Side-chain substitutions in a minibinder against Immunity protein 50

The surface that this binder covers on Immunity protein 50, from Clostridium, is made mostly of strands, with contributions from loops and a helical segment. It offers acidic side chains, polar groups, and nonpolar leucines and valines. The binder is an 83-residue protein that meets this surface with three helices. All structures and outcomes here are computed predictions, unconfirmed by experiment.

Target sequence: MKLYDLIKNYDFHDSSVEDLQYDKINKNIVIDIELCNWRQKGYKKDEPEIVLCKLVFSGVEKYTIKPDCKKFGDDEILNVVVNSGEDILHMVLLTSKQEVKNIEILANDVEIKFI

Starting binder sequence: NRRERRRKRLREYRNGLFKIVGILKDEFNDLMNELHEAFIETVPPGSKEAHEAFQEFSYEAYKAFVEVIKVIEKILEELEKQQ

Each candidate makes one or more substitutions in the binder and is compared with the running best, which at first is the starting design.

The first candidate changes tyrosine 62 to phenylalanine in helix 3, and the calculation strongly favors it. The tyrosine lies against target Leu78, Val92 and Val100 and hydrogen bonds to Asn79. Phenylalanine, lacking the hydroxyl, rests on Leu78, Asn79 and Val92, while binder Asn29 now hydrogen bonds to target Asn79. A plain ring may suit this largely nonpolar patch because burying a hydroxyl is costly. This candidate becomes the running best.

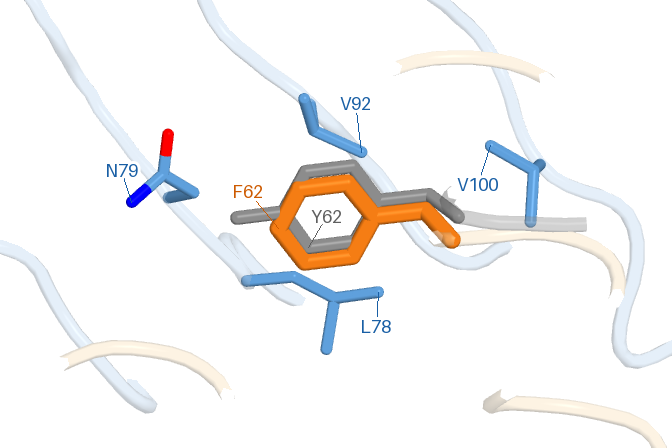
Tyrosine 62 to phenylalanine, with the old side chain in gray, the new one in orange, and target Leu78, Asn79, Val92 and Val100 in blue. The close-ups each come from a single predicted structure, whose polar contacts are dashed; the description keeps to bonds found in a majority of the models.

Next come lysine 25 to asparagine in helix 2, with histidine 51 to glutamine and tyrosine 59 to methionine in helix 3. The set is strongly disfavored. Position 25 trades its salt bridge with target Glu76 for hydrogen bonds to His13 and Asp14. Binder Gln51 gains a hydrogen bond to target Glu86, but Met59 loses the tyrosine's contact with target Lys66. The missing charge or the missing ring could be responsible.

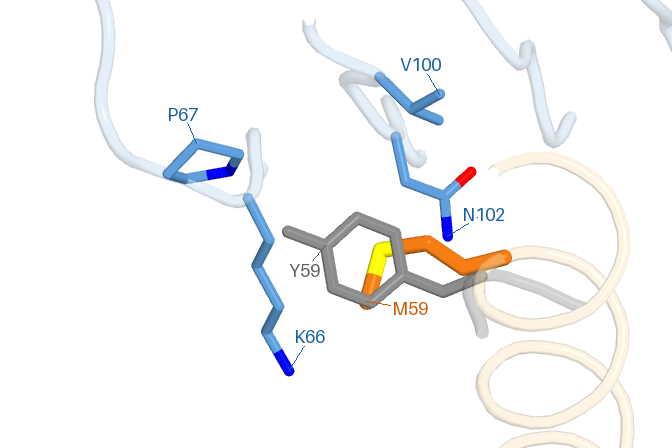
Tyrosine 59 to methionine, beside target Lys66, Pro67, Val100 and Asn102.

Arginine 2 to asparagine in helix 1, combined with lysine 25 to asparagine and asparagine 33 to tyrosine in helix 2, is heavily disfavored. The original residues form salt bridges with target Glu18 and Glu76 and a hydrogen bond to Asn79, respectively. The candidate cannot be placed reliably on the target, so its contacts are unknown, although removing positive charge opposite acidic residues is a plausible cost.

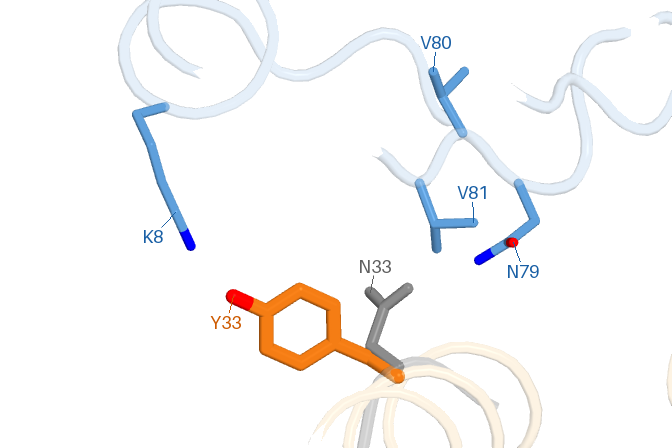
Asparagine 33 to tyrosine, overlaid on the earlier pose near target Asn79, Val80 and Val81.

Changing serine 58 to arginine in helix 3 leaves the calculation about where it was. Serine has no consistent partner, whereas arginine reaches target Val81 and hydrogen bonds to Asn79 and the backbone of His90. The cost of ordering a long, charged side chain may offset these contacts. The running best keeps its serine.

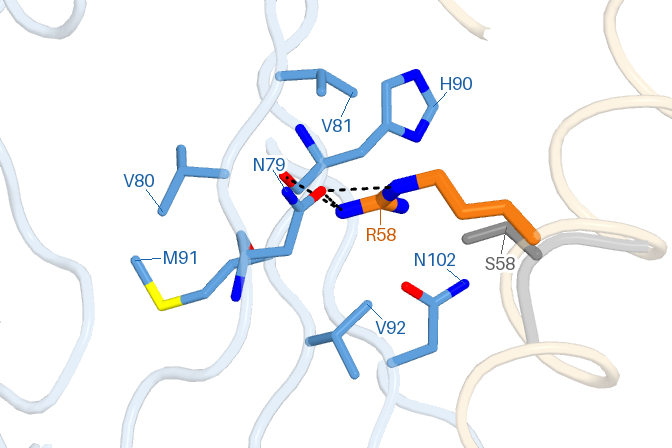
Serine 58 to arginine, among target Asn79, Val81, His90 and Val92.

Another candidate joins lysine 25 to arginine, asparagine 33 to threonine and serine 58 to arginine, and is favored by the calculation. The broad charged group of binder Arg25 bridges target Asp14 as well as Glu76. Binder Thr33 keeps the hydrogen bond to target Asn79 and adds packing against Val81, while binder Arg58 also bonds to Asn79. Since Arg58 alone makes little difference, the gain may come from the other substitutions or from the combination. All three are carried into the new running best.

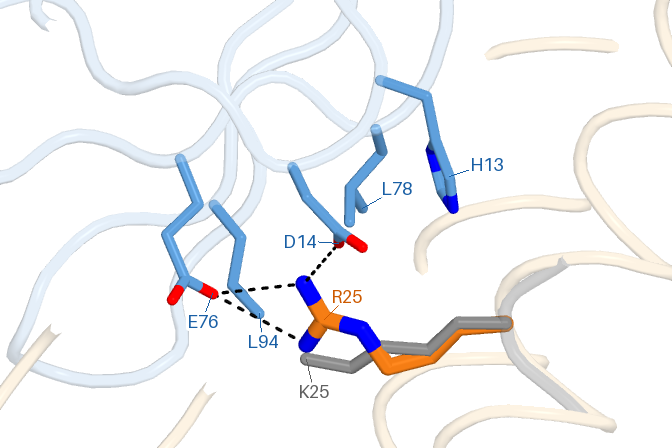
Lysine 25 to arginine, with target His13, Asp14, Glu76 and Leu78.

With arginine 25 to histidine, aspartate 26 to tryptophan and, in a loop, proline 45 to asparagine, the design is strongly disfavored. Binder Asp26 ordinarily pairs with target Arg39 and hydrogen bonds to His13, next to the salt bridges of binder Arg25. The proline only grazes target Glu86. No dependable bound arrangement emerges, perhaps because neutral rings cannot stand in for the charged pair on helix 2.

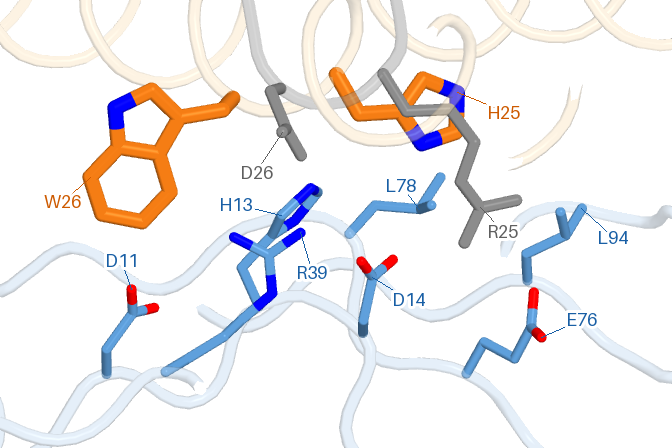
Aspartate 26 to tryptophan and arginine 25 to histidine, overlaid on the earlier pose by target His13, Asp14, Arg39 and Glu76.

In helix 3, glutamine 55 to threonine, tyrosine 59 to phenylalanine and phenylalanine 62 to tyrosine are made together. The calculation disfavors them by a wide margin. The shorter Thr55 loses the hydrogen bond and packing with target His90, while binder Phe59 keeps the tyrosine's partners. Binder Tyr62 brings its hydroxyl back to target Asn79. That reversal probably contributes, given the first candidate, but its share cannot be separated here.

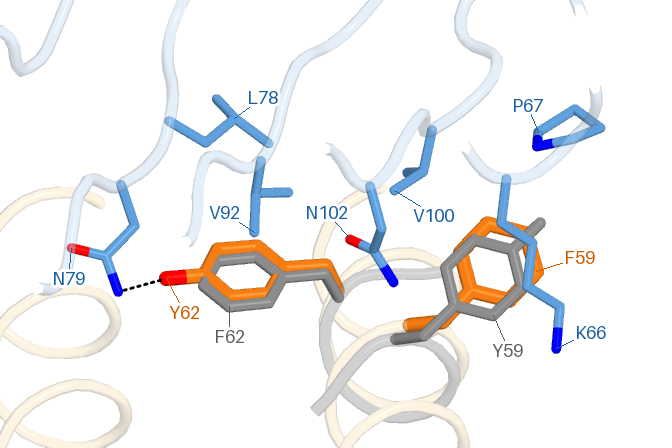
Phenylalanine 62 to tyrosine and tyrosine 59 to phenylalanine, against target Lys66, Leu78, Asn79, Val92 and Val100.

Arginine 9 to methionine, arginine 25 to alanine and threonine 33 to asparagine are sharply disfavored as a group. Binder Arg9, in helix 1, has no regular partner on the target. Alanine, however, cannot replace the salt bridges to target Asp14 and Glu76, and the threonine that meets target Val81 is gone. These are possible causes only, since the candidate's placement is uncertain.

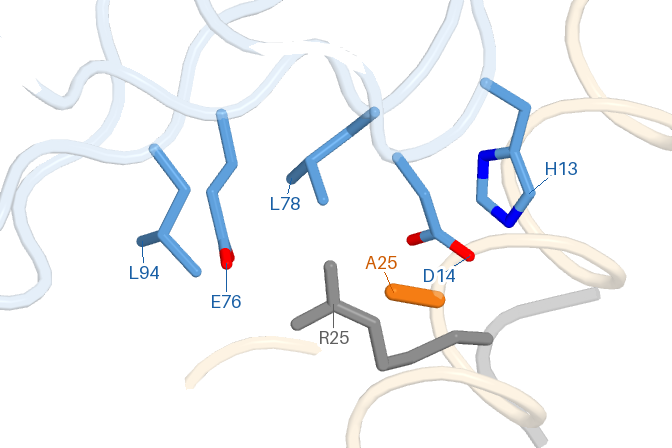
Arginine 25 to alanine, overlaid on the earlier pose near target His13, Asp14 and Glu76.

Histidine 51 to tyrosine is neither favored nor disfavored. The histidine, early in helix 3, just brushes target Asn83, while tyrosine packs and hydrogen bonds with target His90. Meanwhile binder His36 loses its packing against Asn83, so the gain and loss may cancel. The substitution is not kept.

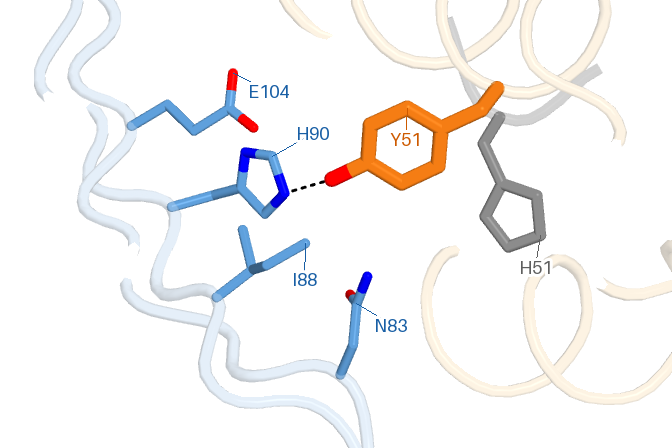
Histidine 51 to tyrosine, near target Asn83, Ile88, His90 and Glu104.

The next candidate carries leucine 10 to arginine, arginine 25 to lysine and isoleucine 40 to leucine, and comes out roughly level with the running best. In helix 1, Leu10 rests on target Asp14, whereas arginine hydrogen bonds to that backbone and to Ser16 and pairs with Glu34. Binder Lys25 holds target Glu76 but releases Asp14, and position 40 in helix 2 still meets target Asn83. Gains at one site may balance losses at another, and none of these substitutions is adopted.

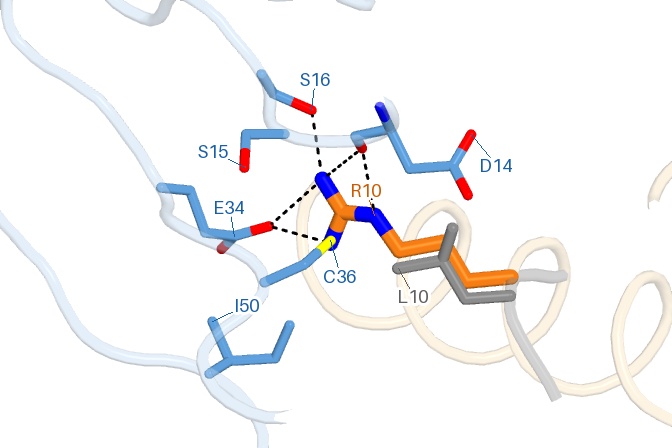
Leucine 10 to arginine, with target Asp14, Ser16, Glu34, Cys36 and Ile50.

Isoleucine 75 to glutamate, late in helix 3, is strongly disfavored by the calculation. Neither side chain has a lasting contact with the target, so direct contacts do not explain this. Yet in helix 1, Arg2, Arg3 and Arg6 lose contacts with target Asp74, Glu34 and the Asp14 backbone, respectively. One inference is that the isoleucine helps hold the binder's helices together and that a charge disturbs their packing.

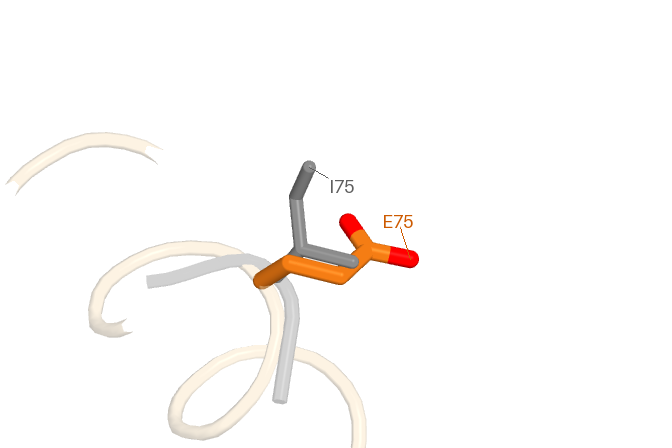
Isoleucine 75 to glutamate, with no target residue near enough to draw.

Combining isoleucine 40 to serine, tyrosine 59 to phenylalanine and isoleucine 75 to glutamate gives a heavily disfavored design. The binder shifts on the target. Its Ser40 exchanges packing on target Asn83 for a hydrogen bond to the Ser84 backbone, and its Phe59 retains the tyrosine's partners. The same helix 1 contacts vanish as with Glu75 alone, suggesting that this substitution could account for much of the result.

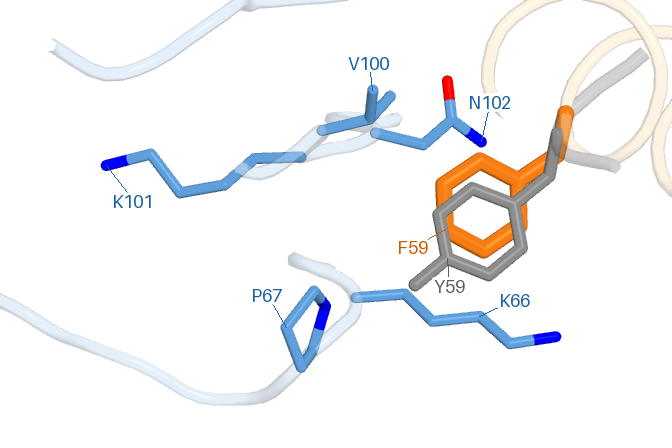
Tyrosine 59 to phenylalanine, beside target Lys66, Pro67, Val100 and Asn102.

For threonine 33 to isoleucine, the calculation shows no real preference. The hydrogen bond to target Asn79 disappears, and isoleucine makes only glancing contact with Asn79 and Val81. That bond appears dispensable in this setting, though the running best keeps its threonine.

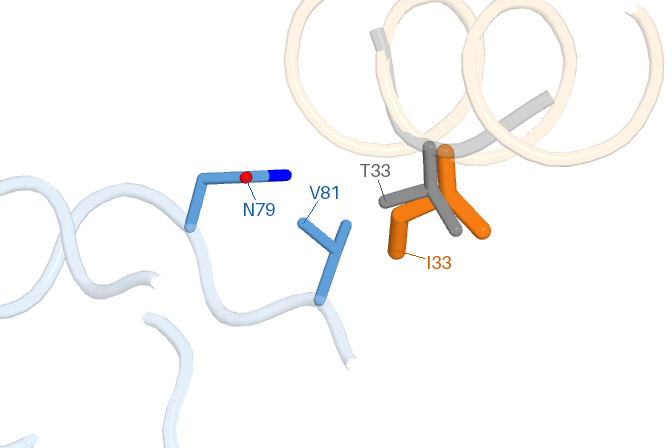
Threonine 33 to isoleucine, next to target Asn79 and Val81.

Isoleucine 23 to glutamate, in helix 2, has essentially no computed effect and is not retained. Neither residue engages the target consistently. The same exchange is costly at binder position 75, so a lack of target contact does not by itself show whether a position can accept a charge.

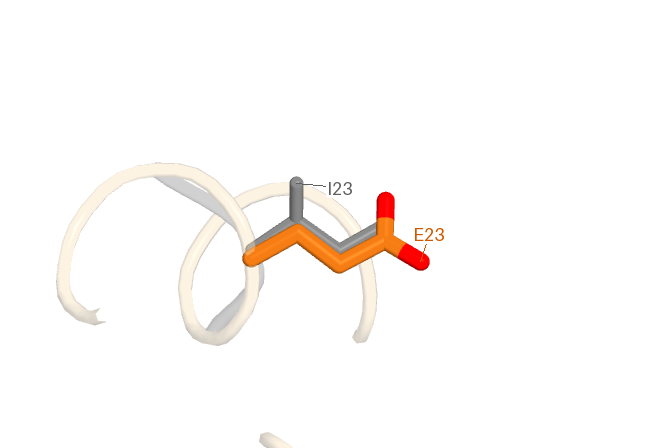
Isoleucine 23 to glutamate, with no target residue within drawing distance.

Changing arginine 2 to lysine is about neutral. Lysine reproduces both the salt bridge with target Glu18 and the contact with Asp74, suggesting that either positive side chain serves at the start of helix 1. Arginine stays in the running best.

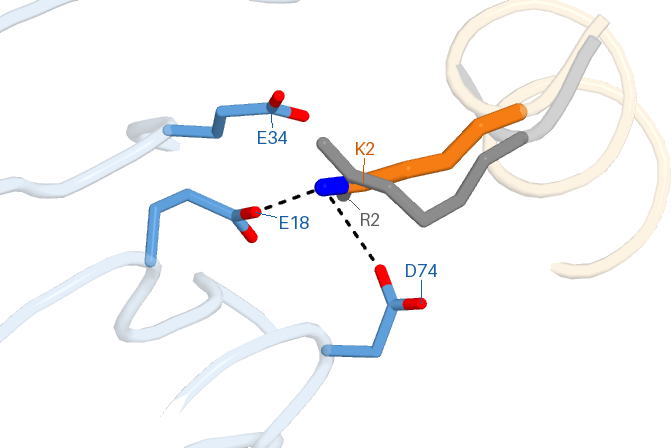
Arginine 2 to lysine, with target Glu18, Glu34 and Asp74.

Histidine 51 to glutamine, made alone, leaves the outcome much the same. The histidine's faint contact with target Asn83 goes, and glutamine finds no stable partner. It is not carried forward, but it hints that the second candidate's setback owes more to binder positions 25 or 59.

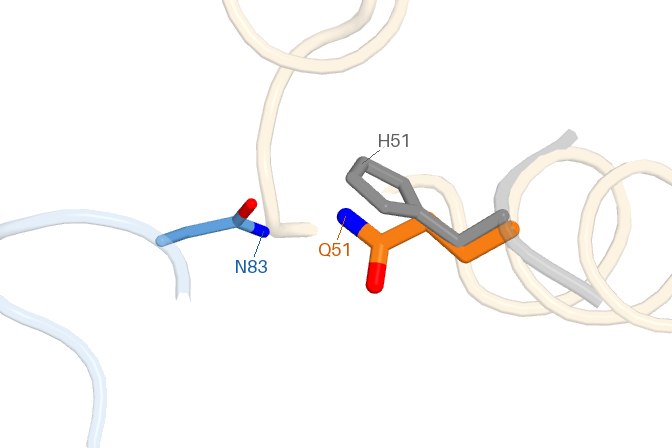
Histidine 51 to glutamine, near target Asn83.

Together, arginine 3 to glutamine, arginine 25 to valine and aspartate 26 to proline are strongly disfavored. They remove the side chains that form salt bridges with target Glu34, Asp14, Glu76 and Arg39, and proline may also distort helix 2. The prediction settles on no trustworthy pose, so these possibilities cannot be told apart.

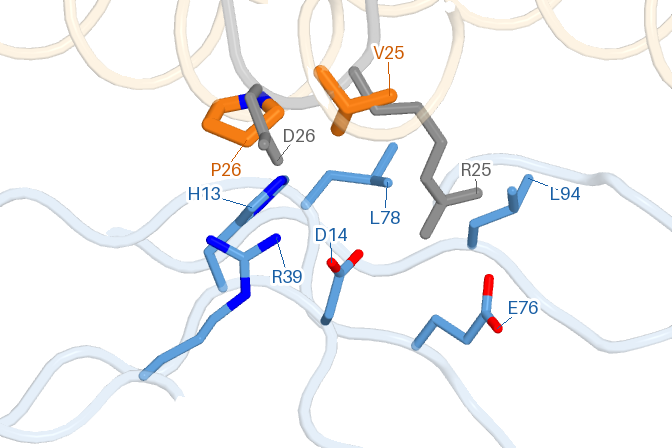
Arginine 25 to valine and aspartate 26 to proline, overlaid on the earlier pose by target His13, Asp14, Arg39 and Glu76.

Arginine 6 to glutamine, in helix 1, is disfavored by a large margin. The arginine pairs with target Glu34 and hydrogen bonds to Ser16 and the Asp14 backbone, while the shorter, neutral glutamine sustains no contact. Binder Arg2, Arg3 and Leu10 lose contacts too, which suggests that Arg6 anchors this stretch of helix. The substitution is dropped.

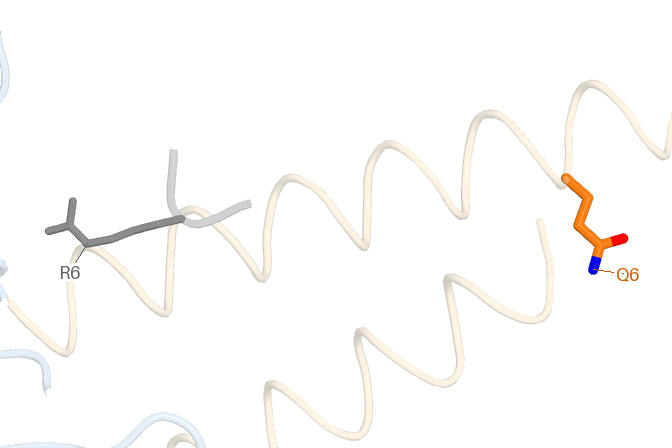
Arginine 6 to glutamine, with the old binder overlaid on the new pose and no target residue close enough to show.

The overall best is the fifth candidate, which carries tyrosine 62 to phenylalanine, lysine 25 to arginine, asparagine 33 to threonine and serine 58 to arginine. The calculation strongly favors it over the start and predicts its interface with confidence.

Final binder sequence: NRRERRRKRLREYRNGLFKIVGILRDEFNDLMTELHEAFIETVPPGSKEAHEAFQEFRYEAFKAFVEVIKVIEKILEELEKQQ

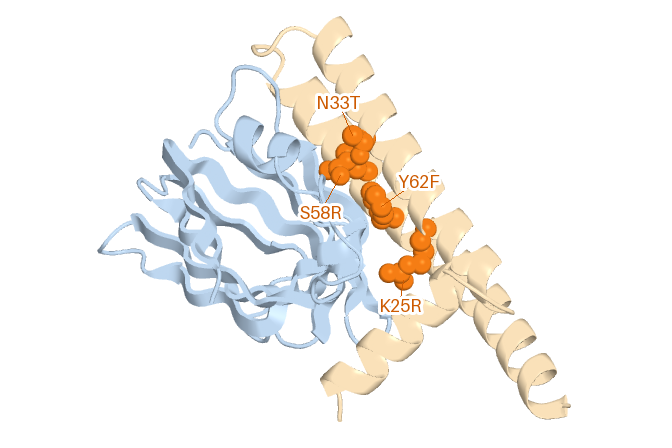
The final complex, with the target in pale blue, the binder in pale orange and the side chains that differ from the start as orange spheres.

Against this target, the predictions favor positive side chains facing the acidic residues. The clearest case is binder Arg6, opposite target Glu34. Binder position 25, opposite target Asp14 and Glu76, also appears to want arginine or lysine: every neutral replacement is disfavored, though always in company with other substitutions. Either positive residue serves at position 2. On the nonpolar patch around target Leu78 and Val92, the predictions prefer phenylalanine to tyrosine at binder position 62.

The favored design also keeps binder Asp26 by target Arg39, binder Gln55 by target His90 and binder Tyr59 over target Lys66 and Val100, although none is tested alone. Binder positions 23, 33, 51 and 58 tolerate the single substitutions tried, and extra contacts there need not raise predicted affinity. The predictions argue against glutamine at position 6, stripping the charges from positions 25 and 26, and putting glutamate in place of Ile75, even though that residue lies away from the target.